# Mutating a minibinder against RuvC

The starting design is a helical minibinder of 68 residues. Its target is the crossover junction endodeoxyribonuclease RuvC from Bacteria candidate phyla.

Target sequence: MHILGIDCGLSATGYAILRDGCVASNGIIKTDKDNSLASRINTIYLGIKEIVDREKPDLTVIESLFFGKNLKTLVSLAHARGVILLATHNTRIYEVTPAEVKKAVTGNGRASKQQVRYMVERLLNIPHGISEHIVDACACALWGQWKMKQS

Starting design: SSSEESFEEKRKEILEEFVKFYLKKKKKKGGKGAAKAIKQMDAYSVFQSLTGAEMDEIYEAFVKSKEQ

The two are predicted to dock like this:
Amino acid sequence: MHILGIDCGLSATGYAILRDGCVASNGIIKTDKDNSLASRINTIYLGIKEIVDREKPDLTVIESLFFGKNLKTLVSLAHARGVILLATHNTRIYEVTPAEVKKAVTGNGRASKQQVRYMVERLLNIPHGISEHIVDACACALWGQWKMKQS
Amino acid sequence: SSSEESFEEKRKEILEEFVKFYLKKKKKKGGKGAAKAIKQMDAYSVFQSLTGAEMDEIYEAFVKSKEQ
Repeated sequence: MHILGIDCGLSATGYAILRDGCVASNGIIKTDKDNSLASRINTIYLGIKEIVDREKPDLTVIESLFFGKNLKTLVSLAHARGVILLATHNTRIYEVTPAEVKKAVTGNGRASKQQVRYMVERLLNIPHGISEHIVDACACALWGQWKMKQS
Repeated sequence: SSSEESFEEKRKEILEEFVKFYLKKKKKKGGKGAAKAIKQMDAYSVFQSLTGAEMDEIYEAFVKSKEQ
């Protein structure tokens, strides 16, 4: 079971591939804020498409949009999220809330970022100090692992 | 019966490991027994009560203790 978790962001998109509960790969797709919006989202699309073509995930787990963020942040997330959905369209896609991810990873839907990080790094045997973007992508992928073991 | 550890059991073990380390470190500063504190408090409740700053400080120490 290959699970792709994604932390969407226009400037930085985190990704993680879990294979049988282990991290097979992870990374960050960065864009240059001085480039056009079209160029930035093309970079994200091509980066995720390459990962999907290489790793062939069965599932993609991505966070839903939430209006608890400011408008500028929501617009930026929507741009990145749209091209990520396009790049992963041939996979089974789960959209999840931050609370659902936190509850799966820590048992508490209101867990702090630090609590999520501890649980992610320990559950996946990742050295402490990885990027927050990768932590959040891993958390999404762990939700997918938890969801699939329930059935 | 269950021969494999559930995801929830793994979470609990990981939480308990951190809380035991936290209480042991707090005992050295405050002179109180970690075993007594564990018996009086649920590990989940202790973990959830930690601030972001406390988590950052204690996790750094936890990592160093595993590296030796």

The binder's first helix lies across the target's Y118, M119, R122 and L123, reaching W146 and the backbone of K103 and A104. Its third helix meets N108, Q115, Y118 and M119, while its fourth runs past Q114, Y118 and H128.

Nothing here was measured: the structures and all effects on binding are a model's predictions. Each candidate is compared with the reference, the best design so far. Mutations always name binder residues.

## R11I

What happens when isoleucine replaces arginine in the first helix? R11I is predicted to impair binding. The arginine hydrogen-bonds to the target backbone at K103 and A104 and rests against V105, T106 and M119. Isoleucine keeps M119 and reaches L123, but its side chain cannot donate hydrogen bonds. In this design, the lost bonds seem to outweigh the new packing, including a contact between binder D56 and target Q114.

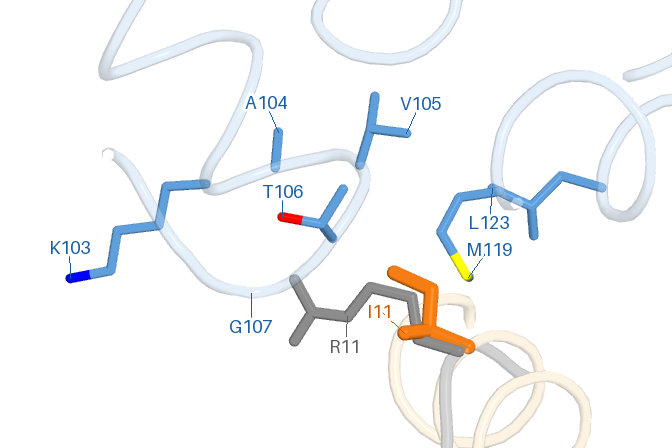
R11I, with the old side chain gray, the new one orange and target residues, including K103, A104, M119 and L123, blue. Here and below, any dashes link polar atoms that lie close in one sampled model; a bond that most other predictions lack is treated as absent in the text.

## E17H and F47Y

How does the design take a histidine in the first helix and a tyrosine in the third? The pair is predicted to impair binding severely, and the model cannot place the candidate reliably. Binder E17 forms a salt bridge with target R122, which a mostly neutral histidine would not reproduce. Binder F47 lies against the target's Q115, Y118 and M119, where an added hydroxyl may fit poorly. Either mutation could be responsible.

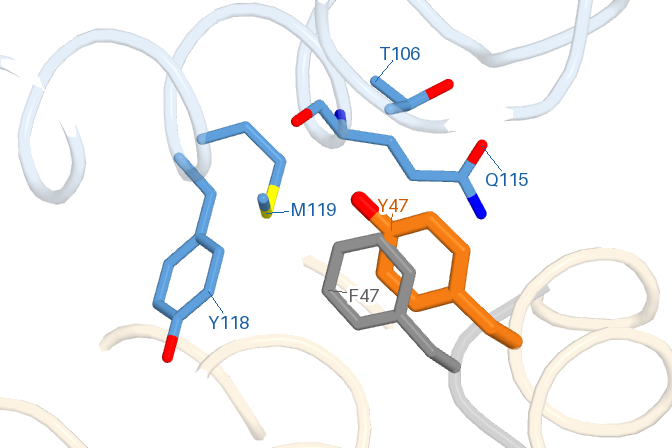
F47Y beside target T106, Q115, Y118 and M119.

## E17F and E60S

What if one glutamate becomes phenylalanine and another serine? Binding is predicted to be greatly impaired. In the reference, E17 pairs with target R122 and E60 hydrogen-bonds to target H128. Phenylalanine has no charge to offer, and serine has a much shorter reach. With no trustworthy pose to inspect, these remain possible causes that cannot be separated.

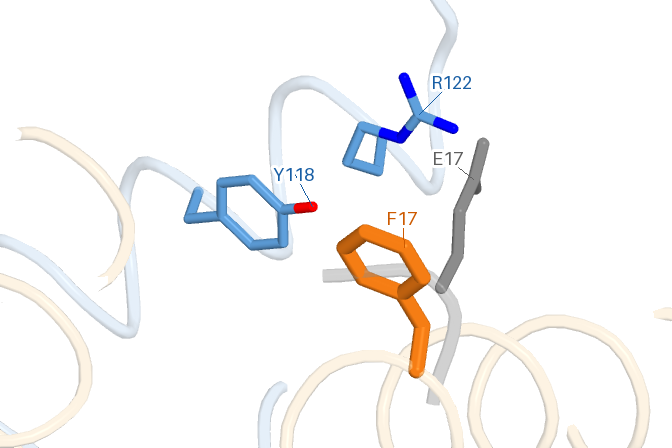
E17F beside target Y118 and R122.

## E8D and M55D

What comes of aspartate at both positions? The model predicts a large impairment of binding and finds no convincing arrangement for the complex. Shortening E8 may break its hydrogen bond to target W146. M55 nestles against the target's Q114, Q115 and Y118, so aspartate there would put a charge where a nonpolar side chain sits. That is a plausible cost, though it is not tested alone.

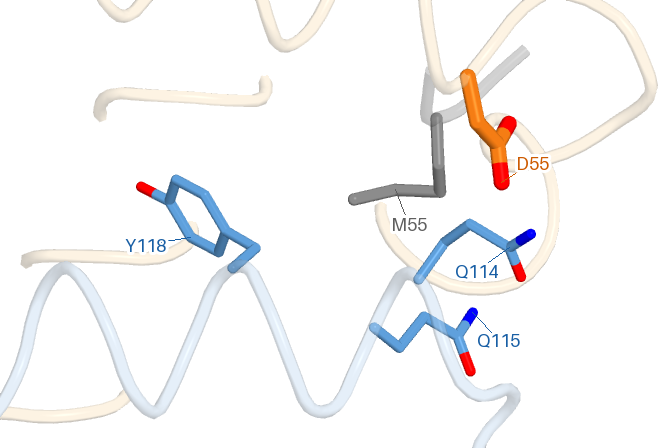
M55D, overlaid on the reference pose, near target Q114, Q115 and Y118.

## F7R, R11Y and F62I

How does this trio fare? It is predicted to impair binding. F7 fills a hydrophobic patch formed by the target's L123, L142 and W146; arginine leaves that patch and brings its positive charge near target K149. Tyrosine at 11 keeps M119 but trades the bonds to K103 and A104 for one to the T106 backbone. Isoleucine at 62 holds target Y118 and loses R122.

Binder K10 and Q48 gain hydrogen bonds to the target backbone, while E8 loses its bond to W146. Lost packing and charge repulsion probably outweigh the gains, but no single mutation can be blamed.

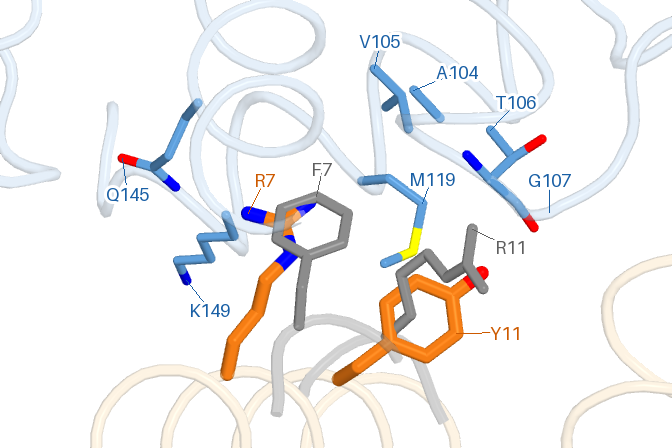
R11Y and F7R among target residues including A104, T106, M119 and K149.

## E17R and F18M

What follows from changing these neighbours in the first helix? A steep impairment of binding is predicted, with no dependable pose. E17R would turn the attraction to target R122 into a repulsion, and F18M removes a ring that rests on target Y118. Every replacement of E17 has now fared badly, which suggests that the salt bridge matters, although each came with another mutation.

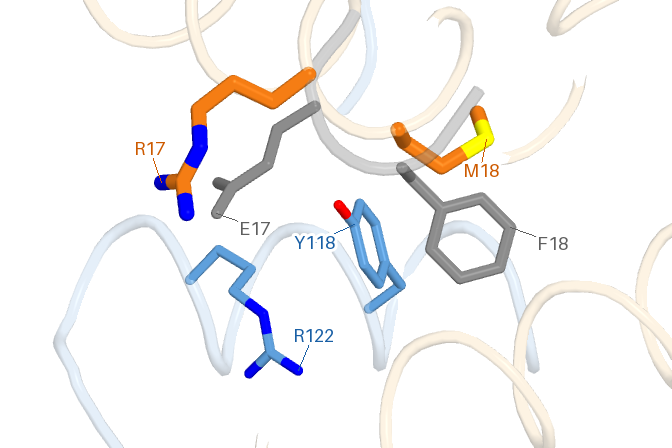
F18M and E17R beside target Y118 and R122.

## E8L, F18R and Y44F

What do these substitutions in the first and third helices do together? They are predicted to impair binding sharply, leaving the binder's placement uncertain. Leucine cannot make E8's hydrogen bond to target W146, and arginine puts a charge where F18 meets target Y118. Y44 only grazes the target's T106 and G107. Losing F18 is a reasonable suspect, as in the previous candidate, but the evidence does not isolate it.

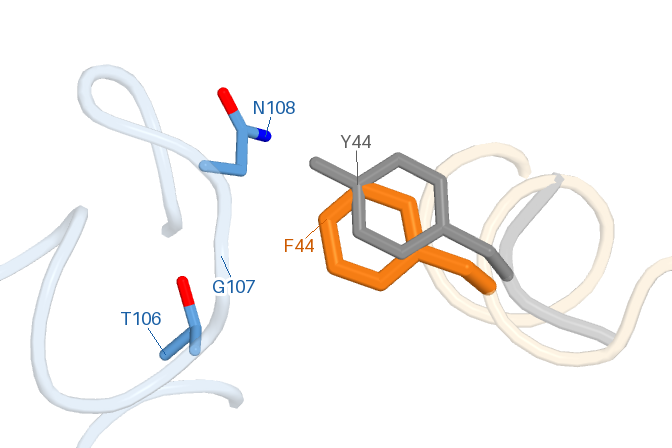
Y44F, overlaid on the reference pose, near target T106, G107 and N108.

## L15M

What does exchanging leucine for methionine do? L15M is predicted to improve binding, and this candidate becomes the reference. Leucine touches target M119, whereas the longer, more flexible methionine reaches T106 as well. Elsewhere, binder Q48 gains a hydrogen bond to the T106 backbone, the backbone of binder L50 bonds to target Q115, and binder D56 meets target Q114. The methionine appears to let the whole interface settle more closely.

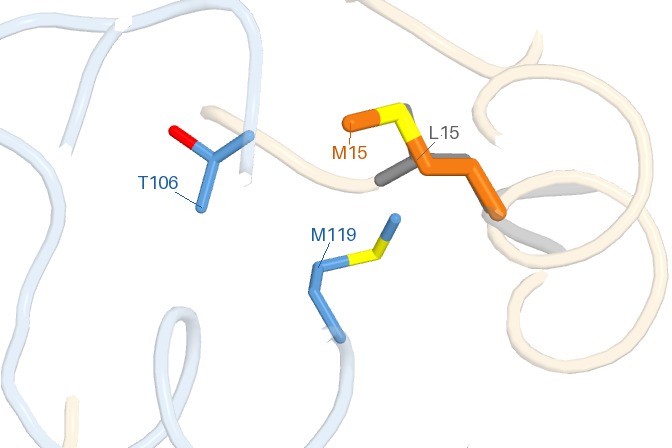
L15M beside target T106 and M119.

## F7Y and M55V

What is the effect of tyrosine at 7 with valine at 55? The model predicts improved binding, so both mutations join L15M in the reference. Tyrosine retains the target's L123 and W146, gives up L142 and adds a hydrogen bond to the A104 backbone. A ring with a polar tip seems well suited to a hydrophobic patch bordered by accessible backbone.

The smaller valine stays against target Q114 and Q115 but no longer reaches Y118, and binder F62 also loses Y118. The new hydrogen bond is an appealing explanation, but the credit belongs to the pair.

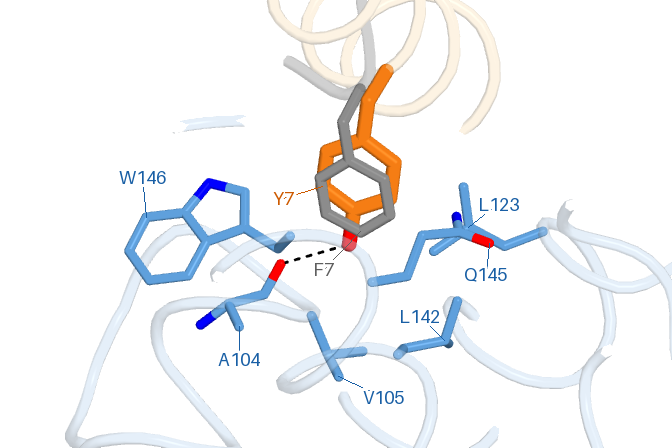
F7Y among target residues including A104, L123, L142 and W146.

## D56S

Does serine in place of this fourth-helix aspartate make a difference? Predicted binding is essentially unchanged, and the reference stays. Aspartate leans on target Q114, which serine only brushes, while binder Y59 gains packing against target E121. Either the Q114 contact is worth little or the small changes cancel.

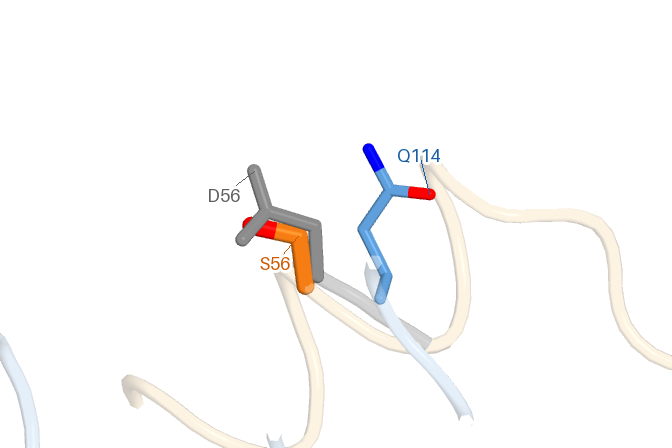
D56S beside target Q114.

## Y7R and I14W

How do arginine and tryptophan do at these first-helix positions? They are predicted to impair binding heavily, and no reliable complex emerges. Y7R removes the ring that lies on target L123 and W146 and bonds to A104. I14 is surrounded by the target's Y118, M119, R122 and L123, where tryptophan may be too bulky. Both candidates with arginine at 7 have lost ground, but both carry other mutations.

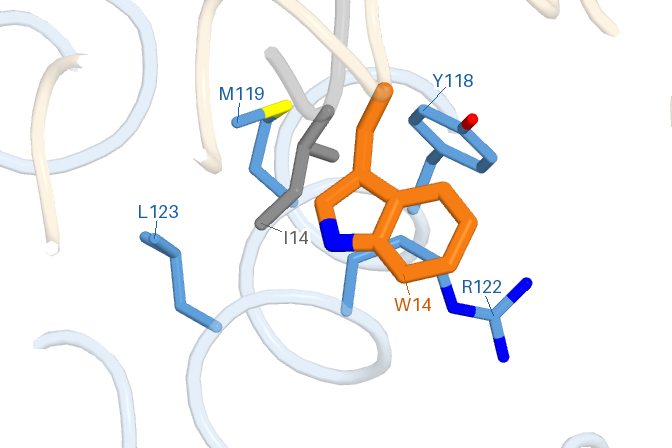
I14W among target Y118, M119, R122 and L123.

## K25V, K26L and Q48R

What happens when two lysines turn hydrophobic and a glutamine becomes arginine? Together they are predicted to improve binding, and all three are carried forward. Positions 25 and 26 make no lasting contact with the target before or after. Q48 hydrogen-bonds to the target's T106 backbone and to N108; arginine loses those bonds, still lies against N108 and approaches the like-charged R110. Binder Y59 adds packing on target E121.

These contacts do not explain the gain. Thinning a lysine-rich stretch might ease repulsion within the binder, but that is conjecture.

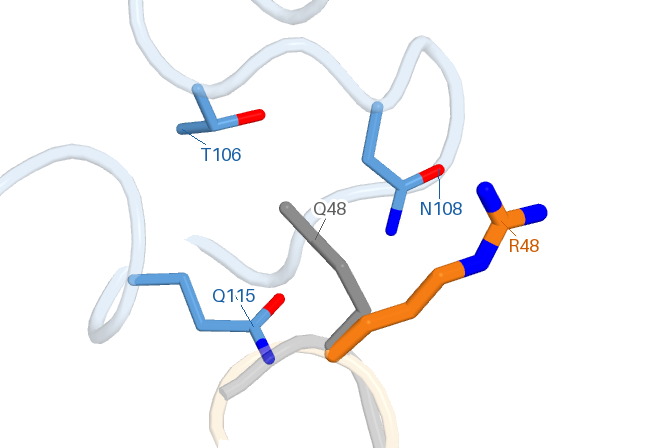
Q48R near target T106, N108 and Q115.

## E60K

What does reversing this charge in the fourth helix do? The model predicts about the same binding, so the mutation is not kept. Glutamate hydrogen-bonds to target H128, whereas lysine scarcely reaches it. That bond therefore looks dispensable here, which points toward E17F as the likelier problem in the earlier pairing with E60S.

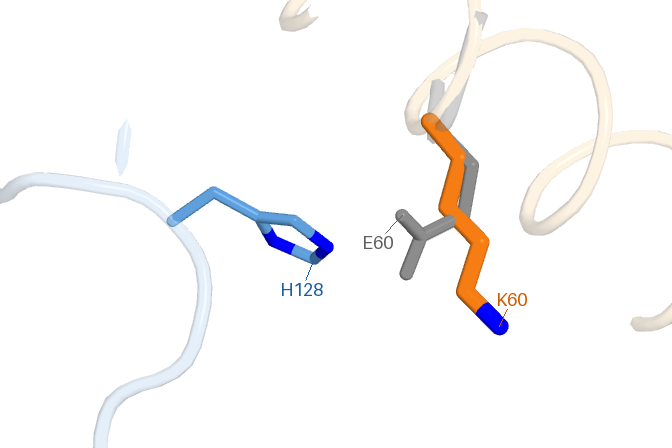
E60K beside target H128.

## E54D and V63I

What about shortening a glutamate and enlarging a valine, each by one carbon? The pair is predicted to impair binding drastically, with no credible pose. E54 has no persistent contact with the target, and V63 rests on target H128. Isoleucine might crowd that histidine, or aspartate might weaken the fourth helix, but the contacts do not account for so large an effect.

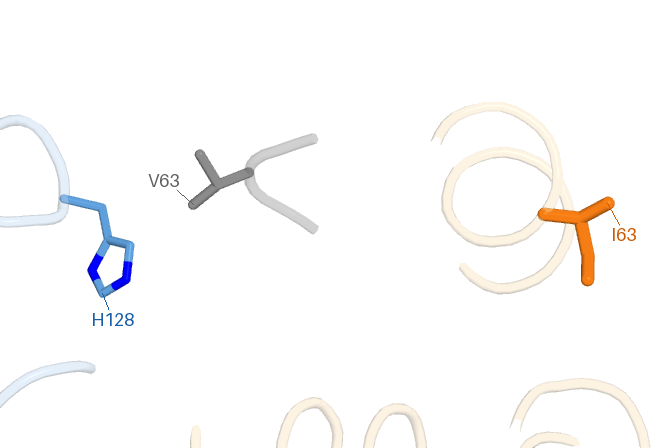
V63I, overlaid on the reference pose, beside target H128.

## E5L, R11I and K39S

How does R11I fare in the current reference, alongside E5L and K39S? Predicted binding hardly changes, and the reference stands. Positions 5 and 39 stay clear of the target. Isoleucine at 11 again loses the bonds to the K103 and A104 backbone, while keeping arginine's packing on target M119 and L123.

The same mutation was costly in the starting design, so its effect seems to depend on context. Binder Y7 now also bonds to A104 and may make the arginine less necessary, or the accompanying mutations may compensate.

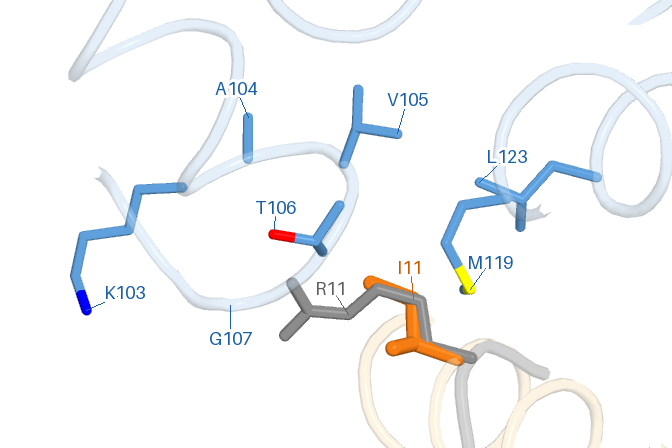
R11I among target residues including K103, A104, M119 and L123.

## E4K, E8T and Y44E

What results from changing these positions in the first and third helices? Binding is predicted to stay about level, and none is adopted. Lysine at 4 picks up target Q150. E8 by now only skims target W146, and threonine loses it altogether. Glutamate at 44 gives up tyrosine's packing and backbone hydrogen bond at target G107, but binder R48 bonds to that backbone instead. Binder Y7 and Y59 lose packing on L123 and E121, respectively. Gains and losses at the rim appear to balance.

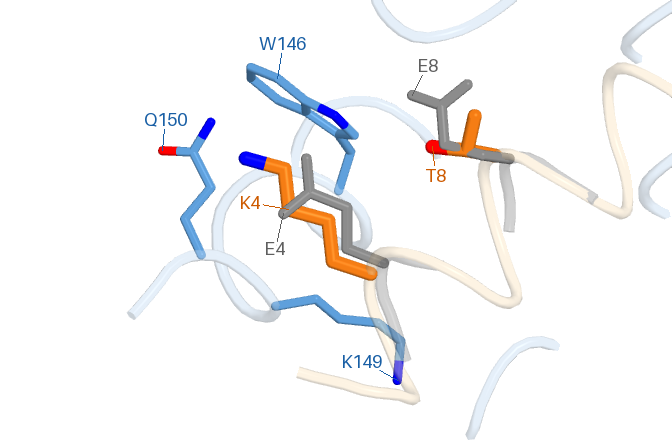
E4K and E8T near target W146, K149 and Q150.

## The final design

The best design carries F7Y, L15M, K25V, K26L, Q48R and M55V. It is predicted to bind far better than the starting design, and its interface is modelled with confidence.

Final design: SSSEESYEEKRKEIMEEFVKFYLKVLKKKGGKGAAKAIKQMDAYSVFRSLTGAEVDEIYEAFVKSKEQ

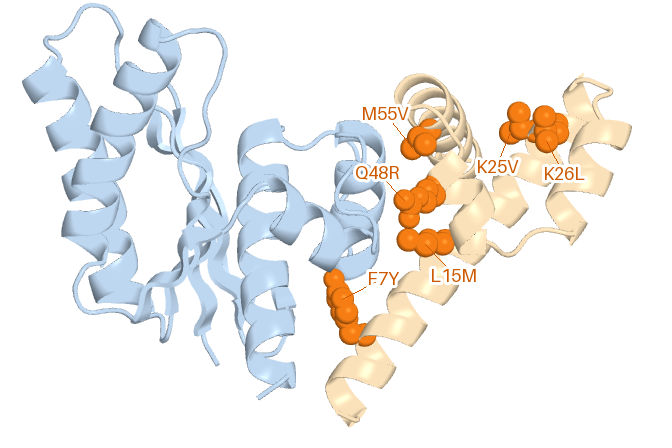
The whole final complex, with the target pale blue, the binder pale orange and side chains that differ from the start as orange spheres.

## What this target wants from a binder

The predictions favor hydrophobic side chains around the target's Y118, M119 and L123: a compact isoleucine at binder position 14, phenylalanines at 18 and 47, and methionine at 15, the only improvement traced to a single mutation. Binder Y59, F62 and V63 extend the interface over the target's E121, R122 and H128.

They also favor an aromatic ring at 7, with tyrosine able to reach the A104 backbone, glutamate at 17 opposite R122, and a nonpolar residue at 55 against Q114 and Q115. Arginine at 11 supplies hydrogen bonds to the target backbone, though its value depends on the rest of the design. Positions 56 and 60 each tolerate the substitution tested alone, and 4, 8 and 44 tolerate one combined change.

The predictions argue against charges at 7, 18 or 55, extra bulk at 14 or 47, losing the acid at 17, and combining E54D with V63I. These warnings all come from candidates with several mutations, so they are firmer for the combinations than for any one position.